# Mutating a nanobody against a UPF0102 protein

The target is UPF0102 protein SAMN04515656_102210 from Bacillota, possibly just one domain of it: MSKKENKKKGDWGEGQALDILMGKGHCLLAKNYRCKMGEVDLITRLGDTIVFTEVKYRSGLAYGTPGQAVDYRKQRHIVNTALCYIKQKHLFQENVRFDVIELLDSKEGLVANHIENAFLMAF

The starting binder is a nanobody (VHH): QVQLVESGGGLVQAEGSLRLSCLVSGDIYNYLMVGWYRQAPGKQREFVARIFVNSEIDYADSVRGRFTISKDNSKKTLYLQMGSLQPEDTAVYYCRLMGLESYWGQGTQVTVSS

Predicted structure:
Amino acid sequence: MSKKENKKKGDWGEGQALDILMGKGHCLLAKNYRCKMGEVDLITRLGDTIVFTEVKYRSGLAYGTPGQAVDYRKQRHIVNTALCYIKQKHLFQENVRFDVIELLDSKEGLVANHIENAFLMAF
Amino acid sequence: QVQLVESGGGLVQAEGSLRLSCLVSGDIYNYLMVGWYRQAPGKQREFVARIFVNSEIDYADSVRGRFTISKDNSKKTLYLQMGSLQPEDTAVYYCRLMGLESYWGQGTQVTVSS
Repeated sequence: MSKKENKKKGDWGEGQALDILMGKGHCLLAKNYRCKMGEVDLITRLGDTIVFTEVKYRSGLAYGTPGQAVDYRKQRHIVNTALCYIKQKHLFQENVRFDVIELLDSKEGLVANHIENAFLMAF
Repeated sequence: QVQLVESGGGLVQAEGSLRLSCLVSGDIYNYLMVGWYRQAPGKQREFVARIFVNSEIDYADSVRGRFTISKDNSKKTLYLQMGSLQPEDTAVYYCRLMGLESYWGQGTQVTVSS
């Protein structure tokens, strides 16, 4: 599969994930936000909460494994990118949440698993 | 569920020092930062200092060089060491945790006399 075809599939997957979030009342703030510390696929607002969502396009038997599939280093990059965004936009009064959306392209169509509050940082 | 309890406030003379503590109790997950804010009479609550979950620290310009924020994770305690205190530092000081919800302490009074 060419790099253009992989990018189109990734963009399509992020579009499906965004549709799911908007159907749940989220408003889009940014797509593919990048800073020196990393990248976050989708940033949305849901009420008083800024939600940082990682989109995973999966196939096969790994479907349904909740946020444990986002390893520690990836979680740290997502958190650090969220800090960049919060600082840049001065969003220090809001709440924050980290989500994962897993997309599985099965023979019966697209299946989505939205894992809210998918990884946690303890004090 | 989650509680933040400040202590260490009081009356101090100008140029004096004071250390505030904030005990964080309960199960806390999904936070991005902890910090101190203050509110002087008739003014809006303002930022003082914060520590992000990645250990990066920010200070308000008005306190940079005079105040030091730190934390002890084993004791679940946030600290604010305040030095070279001036009357304009007089305020109620609040600790805050930013995460899935915003948690605030009830505040501790700091009064700096001339």

The site on the target combines a helix carrying Asn80, Leu83 and Lys87, a loop around Phe92, a strand running through Asn95, Val96 and Phe98, and the tail from Asn117 to Phe123. The nanobody meets it with all three CDR loops and some framework. Residues are numbered sequentially along each chain, without an antibody numbering scheme.

Every structure and binding outcome here is a computed prediction, and none has been measured. Each variant mutates the baseline, the best nanobody so far, and is compared with it.

1. Would Tyr31→Leu in CDR1, together with Gly99→Arg in CDR3, bind more weakly than the baseline or more strongly? Result: much more weakly, the prediction says. In the baseline, Tyr31 lies against the target's Met121, Ala122 and Phe123 and hydrogen-bonds to the Met121 backbone, while Gly99 pairs backbone to backbone with the target's Val96. The variant has no reliable docking position, and this comparison cannot divide the blame between its two mutations.

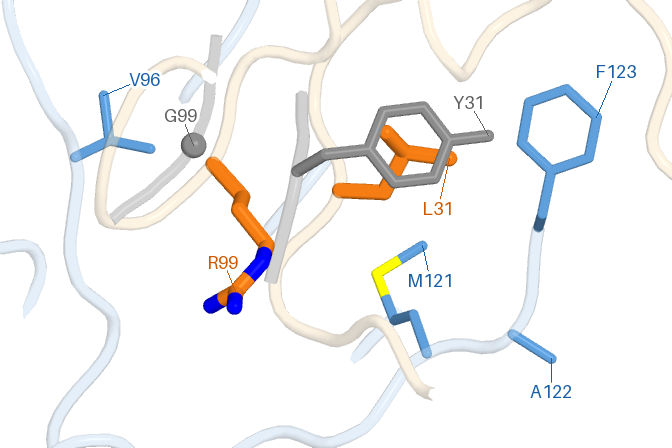
Tyr31→Leu and Gly99→Arg near the target's Val96 and Met121 to Phe123, with old side chains in gray, new ones in orange and target residues in blue. Here and below, any dashes link polar atoms that lie close in one sampled model; a bond that most other predictions lack is treated as absent in the text.

2. Where does Gly99→Trp stand relative to the baseline? Result: far behind in predicted binding. The model cannot settle on a placement for this nanobody. Glycine has no side chain, which lets a backbone approach its partner closely, and tryptophan's double ring may simply not fit where CDR3 meets the target's Val96.

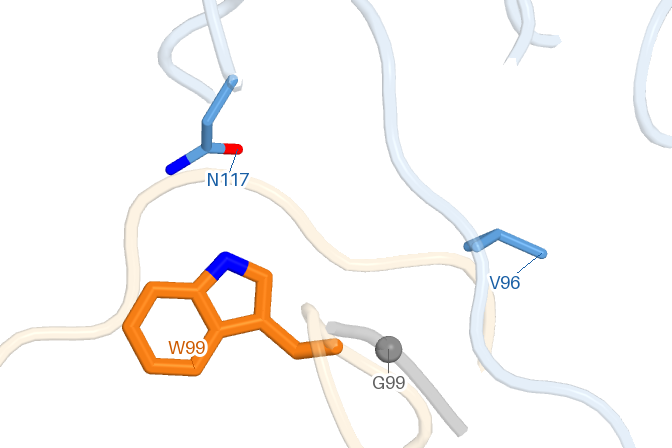
Gly99→Trp with the target's Val96 and Asn117.

3. Which way does Asp58→Leu, in CDR2, shift affinity? Result: predicted affinity drops sharply. Asp58 has no consistent contact with the target, yet the variant yields no dependable complex. The contacts don't explain this, although the aspartate might help support the nanobody's own structure.

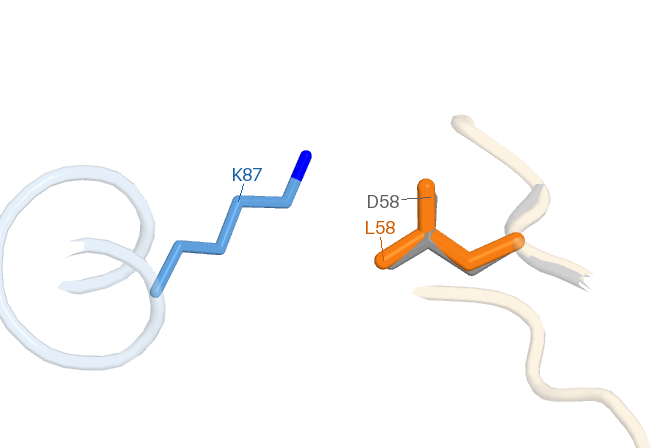
Asp58→Leu, laid onto the baseline's pose, with the target's Lys87.

4. Would Arg50→Tyr, in CDR2, weaken or strengthen binding? Result: it is predicted to weaken it greatly. Tyrosine rests against the target's Phe92, as arginine does. The binder's Tyr37, Arg45 and Phe47 also pick up contacts with the target's Phe92 and Gln93. However, the binder's Phe52 lets go of that Phe92, and Val24 and Tyr29 lose the target's Phe123 and Leu120, respectively. The new contacts seem a poor trade for the old ones.

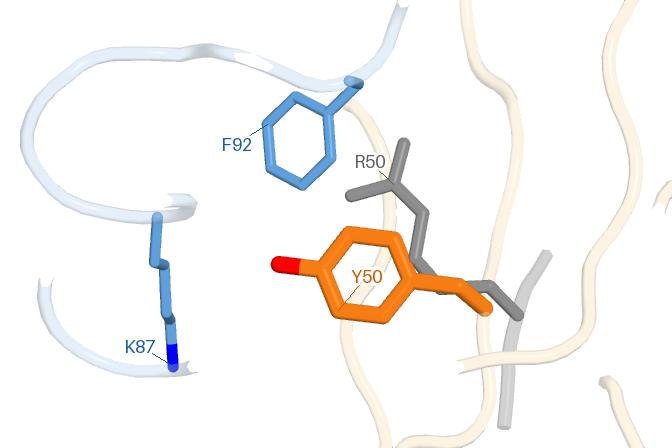
Arg50→Tyr with the target's Lys87 and Phe92.

5. How does Gly99→Arg on its own compare with the baseline? Result: far behind in predicted binding. No trustworthy pose replaces the one that pairs Gly99 with the target's Val96. Arginine is flexible, but apparently that does not help it fit. This mutation could account for variant 1 by itself, so the effect of Tyr31→Leu remains unknown.

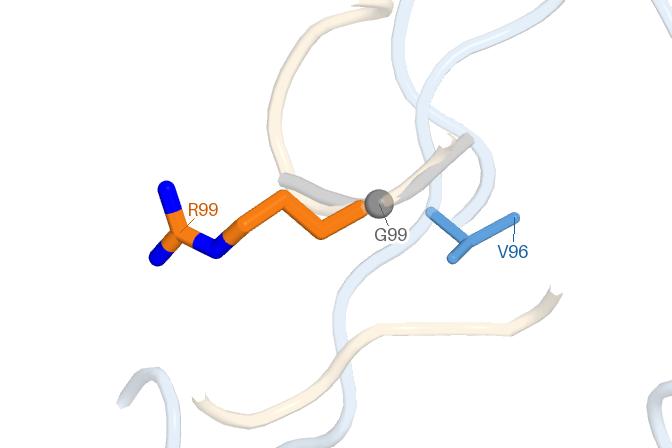
Gly99→Arg with the target's Val96.

6. In which direction does Gly99→His move affinity? Result: steeply downward, as computed. Histidine is smaller than tryptophan and usually uncharged, yet the docking is again uncertain. That suggests the trouble beside the target's Val96 goes beyond extreme bulk or positive charge.

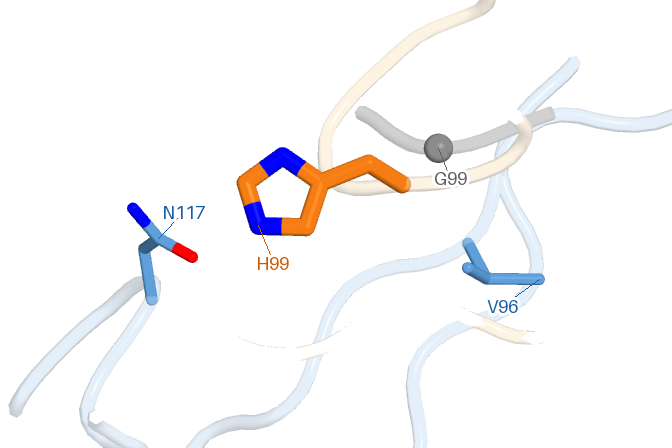
Gly99→His with the target's Val96 and Asn117.

7. Would Phe52→Ile, in CDR2, bind more weakly or more strongly? Result: far more weakly, according to the model. Phe52 spans Leu83 and Lys87 on the target's helix and Phe92 in the following loop. With isoleucine, no convincing complex emerges. Both side chains are hydrophobic, so the reach and flat face of the ring probably matter.

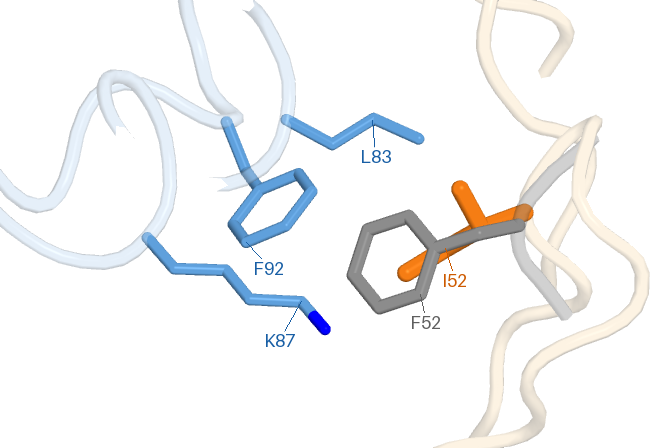
Phe52→Ile with the target's Leu83, Lys87 and Phe92.

8. Where does Leu100→Pro, in CDR3, rank against the baseline? Result: ahead in predicted binding, and it becomes the new baseline. Leucine touches the target's Arg97 and Asn117, while proline keeps only Asn117. Elsewhere, the binder's Met98 reaches the target's Val96, and Asn30 reaches Phe98. The binder's Tyr31 loses the target's Ala122, and Asn54 loses its hydrogen bond to Asn80. Proline restricts the backbone, so it may hold CDR3 in a shape that suits the target's strand.

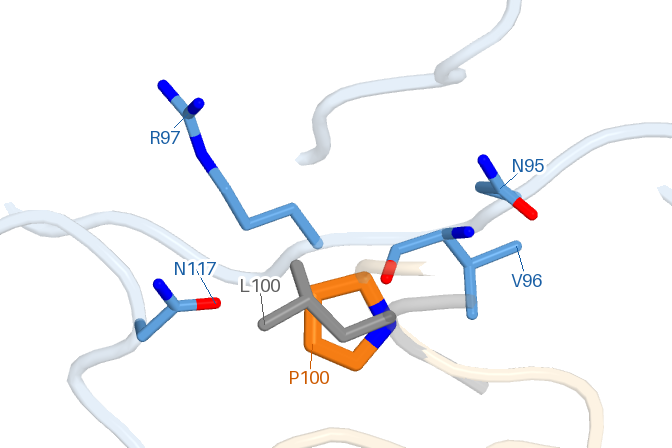
Leu100→Pro with the target's Asn95, Val96, Arg97 and Asn117.

9. What does Leu32→Asn, in CDR1, do to affinity? Result: a large predicted drop. Leu32 sits in a nonpolar patch formed by the target's Ala82, Leu83, Val96 and Phe98. Asparagine leaves that patch for the target's Leu120, and the nanobody shifts, with its Arg50 coming off the target's Phe92. A polar amide is costly to bury without hydrogen-bond partners, which may explain the move.

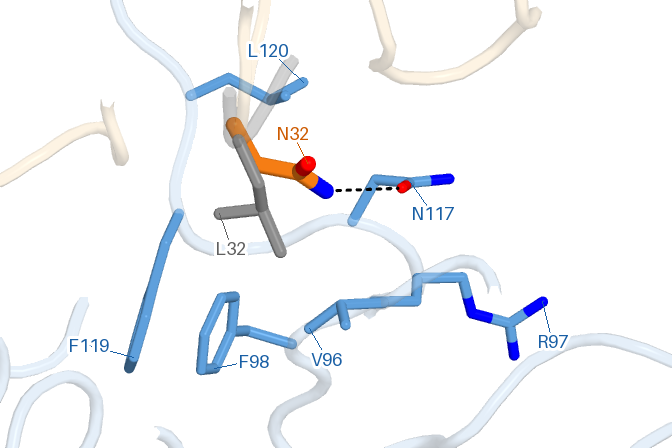
Leu32→Asn, with the old binder laid onto the new pose, near the target's Val96 to Phe98, Asn117, Phe119 and Leu120.

10. Would Tyr31→Phe loosen or tighten binding? Result: probably neither, as the two are predicted to be roughly equal. Phenylalanine lies against the target's Met121 and Phe123 just as tyrosine does, so the hydroxyl appears to add little. The baseline keeps Tyr31.

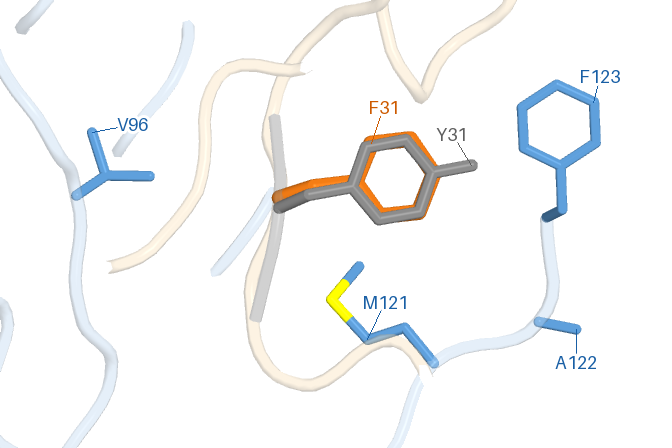
Tyr31→Phe with the target's Val96, Met121, Ala122 and Phe123.

11. Where does the pair Tyr31→Met and Phe52→Gln stand? Result: far behind the baseline in predicted binding. One aromatic ring is removed from the target's Met121 and Phe123, and another from its Leu83, Lys87 and Phe92. The model finds no secure placement. Variant 7 makes position 52 a suspect, but neither mutation is isolated here.

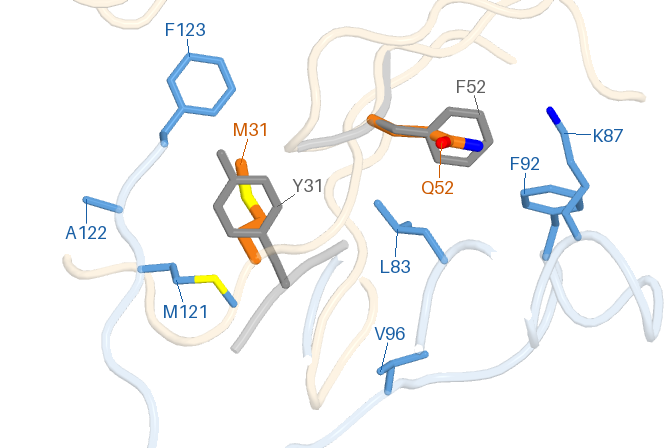
Tyr31→Met and Phe52→Gln with the target's Leu83, Lys87, Phe92, Val96 and Met121 to Phe123.

12. Which way does Tyr29→Lys, in CDR1, move affinity? Result: predicted affinity rises, and Lys29 joins Pro100 in the baseline. Tyrosine leans on the target's Leu120, whereas lysine only grazes Leu120 and Met121. The binder's Tyr31 regains the target's Ala122, Asn54 bonds to Asn80 again, and Met98 reaches Asn95, though Asn30 loses Phe98. Lysine's own contacts don't explain the gain. Perhaps a flexible, water-friendly side chain lets its neighbors settle better.

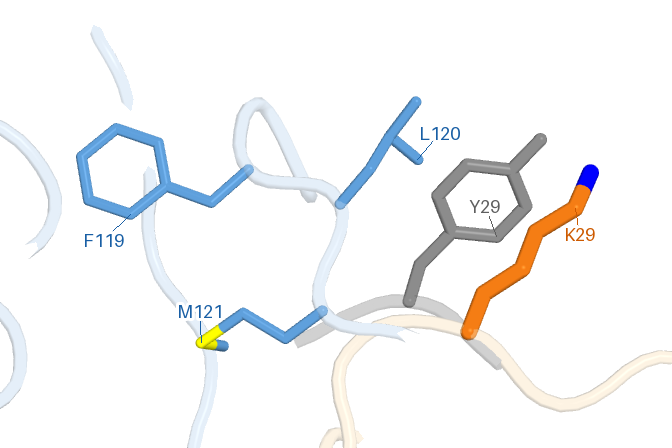
Tyr29→Lys with the target's Phe119, Leu120 and Met121.

13. Would Gly99→Asn bind more weakly or more strongly than the baseline? Result: much more weakly, by prediction. The backbone hydrogen bond to the target's Val96 disappears, and asparagine finds no lasting contact in its place. The binder's Pro100 also loses the target's Asn117, Leu32 loses Phe98, and Arg96 loses its bond to the Gln93 backbone. Even a modest side chain seems to disrupt the close fit that glycine allows.

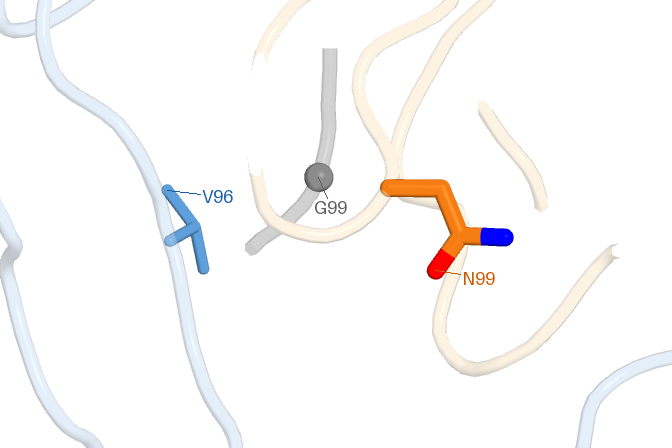
Gly99→Asn with the target's Val96.

14. How does Tyr31→Arg compare with the baseline? Result: far behind in modelled binding. Tyrosine covers the target's Ala122 and Phe123, but arginine only brushes Val79 and Met121. New contacts form along the target's tail, including a hydrogen bond from the binder's Asn30 to Asn117, while the binder's Met33 and Leu97 lose the target's Phe92 and Phe123, respectively. A long, charged chain looks like a poor substitute for a ring on this nonpolar surface.

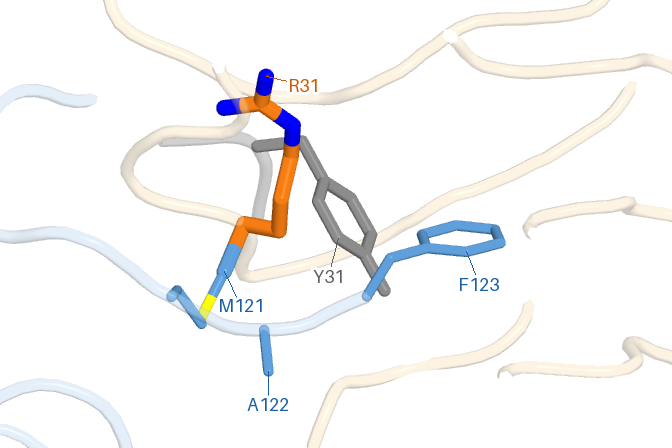
Tyr31→Arg with the target's Met121, Ala122 and Phe123.

15. In which direction does Pro100→Leu shift affinity? Result: downward, in the prediction. Leucine recovers the contact with the target's Arg97 and keeps Asn117. The binder's Met98 trades the target's Asn95 for Phe92, and Tyr31 and Asn54 lose Ala122 and Asn80, respectively. This reversal agrees with variant 8, now with Lys29 present, and supports the idea that loop shape matters more here than extra side-chain contact.

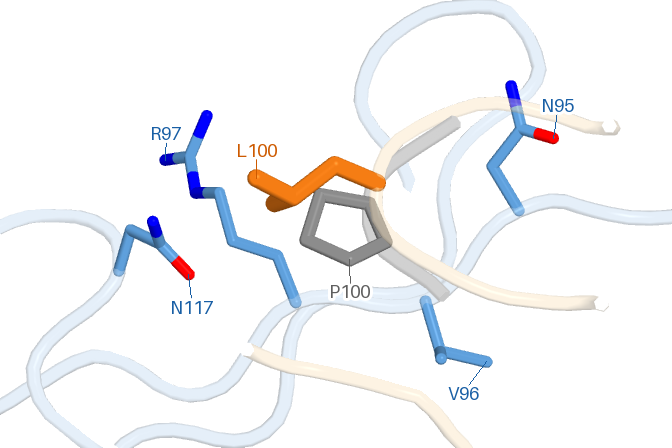
Pro100→Leu with the target's Asn95, Val96, Arg97 and Asn117.

16. Would Tyr31→Asp weaken or strengthen binding? Result: a large weakening is predicted. Aspartate gives up the target's Ala122 and Phe123 and hardly reaches Met121. The binder's Val24 also comes off the target's Phe123, and Asn30 loses a hydrogen bond to the Phe119 backbone. With both charges disfavored and phenylalanine tolerated, position 31 appears to need a broad nonpolar face.

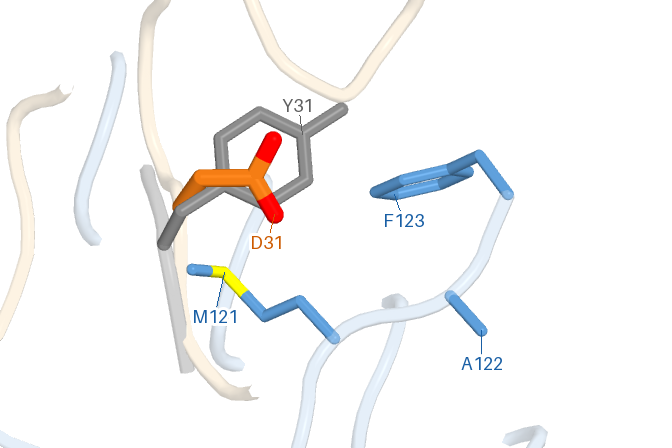
Tyr31→Asp with the target's Met121, Ala122 and Phe123.

17. Where does the CDR1 pair Ile28→Val and Leu32→Ile stand? Result: ahead in predicted binding, and both mutations enter the baseline. Val28 keeps the contact with the target's Phe123, and Ile32 keeps those with Leu83, Val96 and Phe98. The binder's Lys29 now rests against the target's Leu120. These conservative swaps may refine the fit of CDR1, but neither can be credited separately.

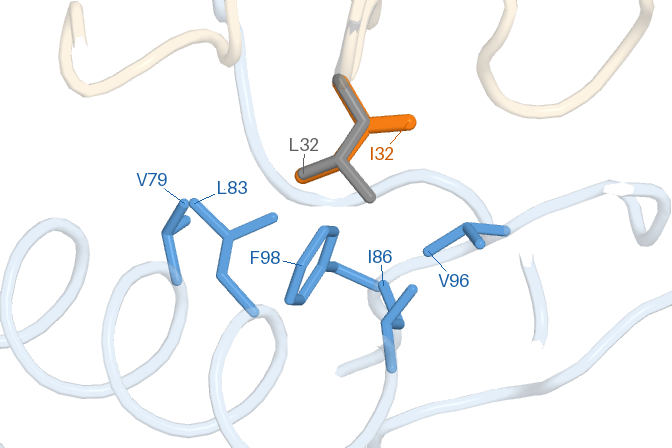
Leu32→Ile with the target's Val79, Leu83, Ile86, Val96 and Phe98.

The best design overall carries Ile28→Val, Tyr29→Lys, Leu32→Ile and Leu100→Pro. It is predicted to bind far better than the starting nanobody, with a confidently modelled interface.

Its sequence is: QVQLVESGGGLVQAEGSLRLSCLVSGDVKNYIMVGWYRQAPGKQREFVARIFVNSEIDYADSVRGRFTISKDNSKKTLYLQMGSLQPEDTAVYYCRLMGPESYWGQGTQVTVSS

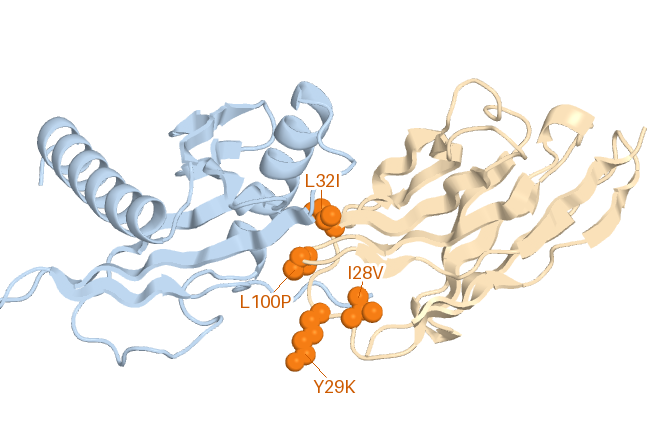
The final complex, with the target in pale blue, the binder in pale orange and side chains that differ from the start as orange spheres.

So what does this target want from a binder? The predictions favor nonpolar side chains over its nonpolar patches. Binder position 31 suits tyrosine or phenylalanine against the target's Met121 to Phe123, and position 32 suits leucine or isoleucine against Leu83, Val96 and Phe98. The binder's Phe52 bridges the target's helix and Phe92, with Arg50 alongside. In the final model, the target's Phe123 is also cradled by the binder's Val24, Val28, Val34 and Leu97, though most of these are untested.

Along the target's strand, the predictions favor backbone fit: Gly99 in the binder to pair with the target's Val96, followed by Pro100. At binder position 29, lysine is preferred to tyrosine. The salt bridge from the binder's Glu56 to the target's Lys87 and the hydrogen bonds from its Ser102 to the target's Asn95 appear in both the starting and final models, but their importance is untested.

The predictions argue against replacing the binder's Gly99, putting a charge at 31 or a polar amide at 32, removing the ring at 52, or swapping Arg50 for tyrosine. They also favor keeping Asp58 over leucine, even though it makes no steady contact with the target.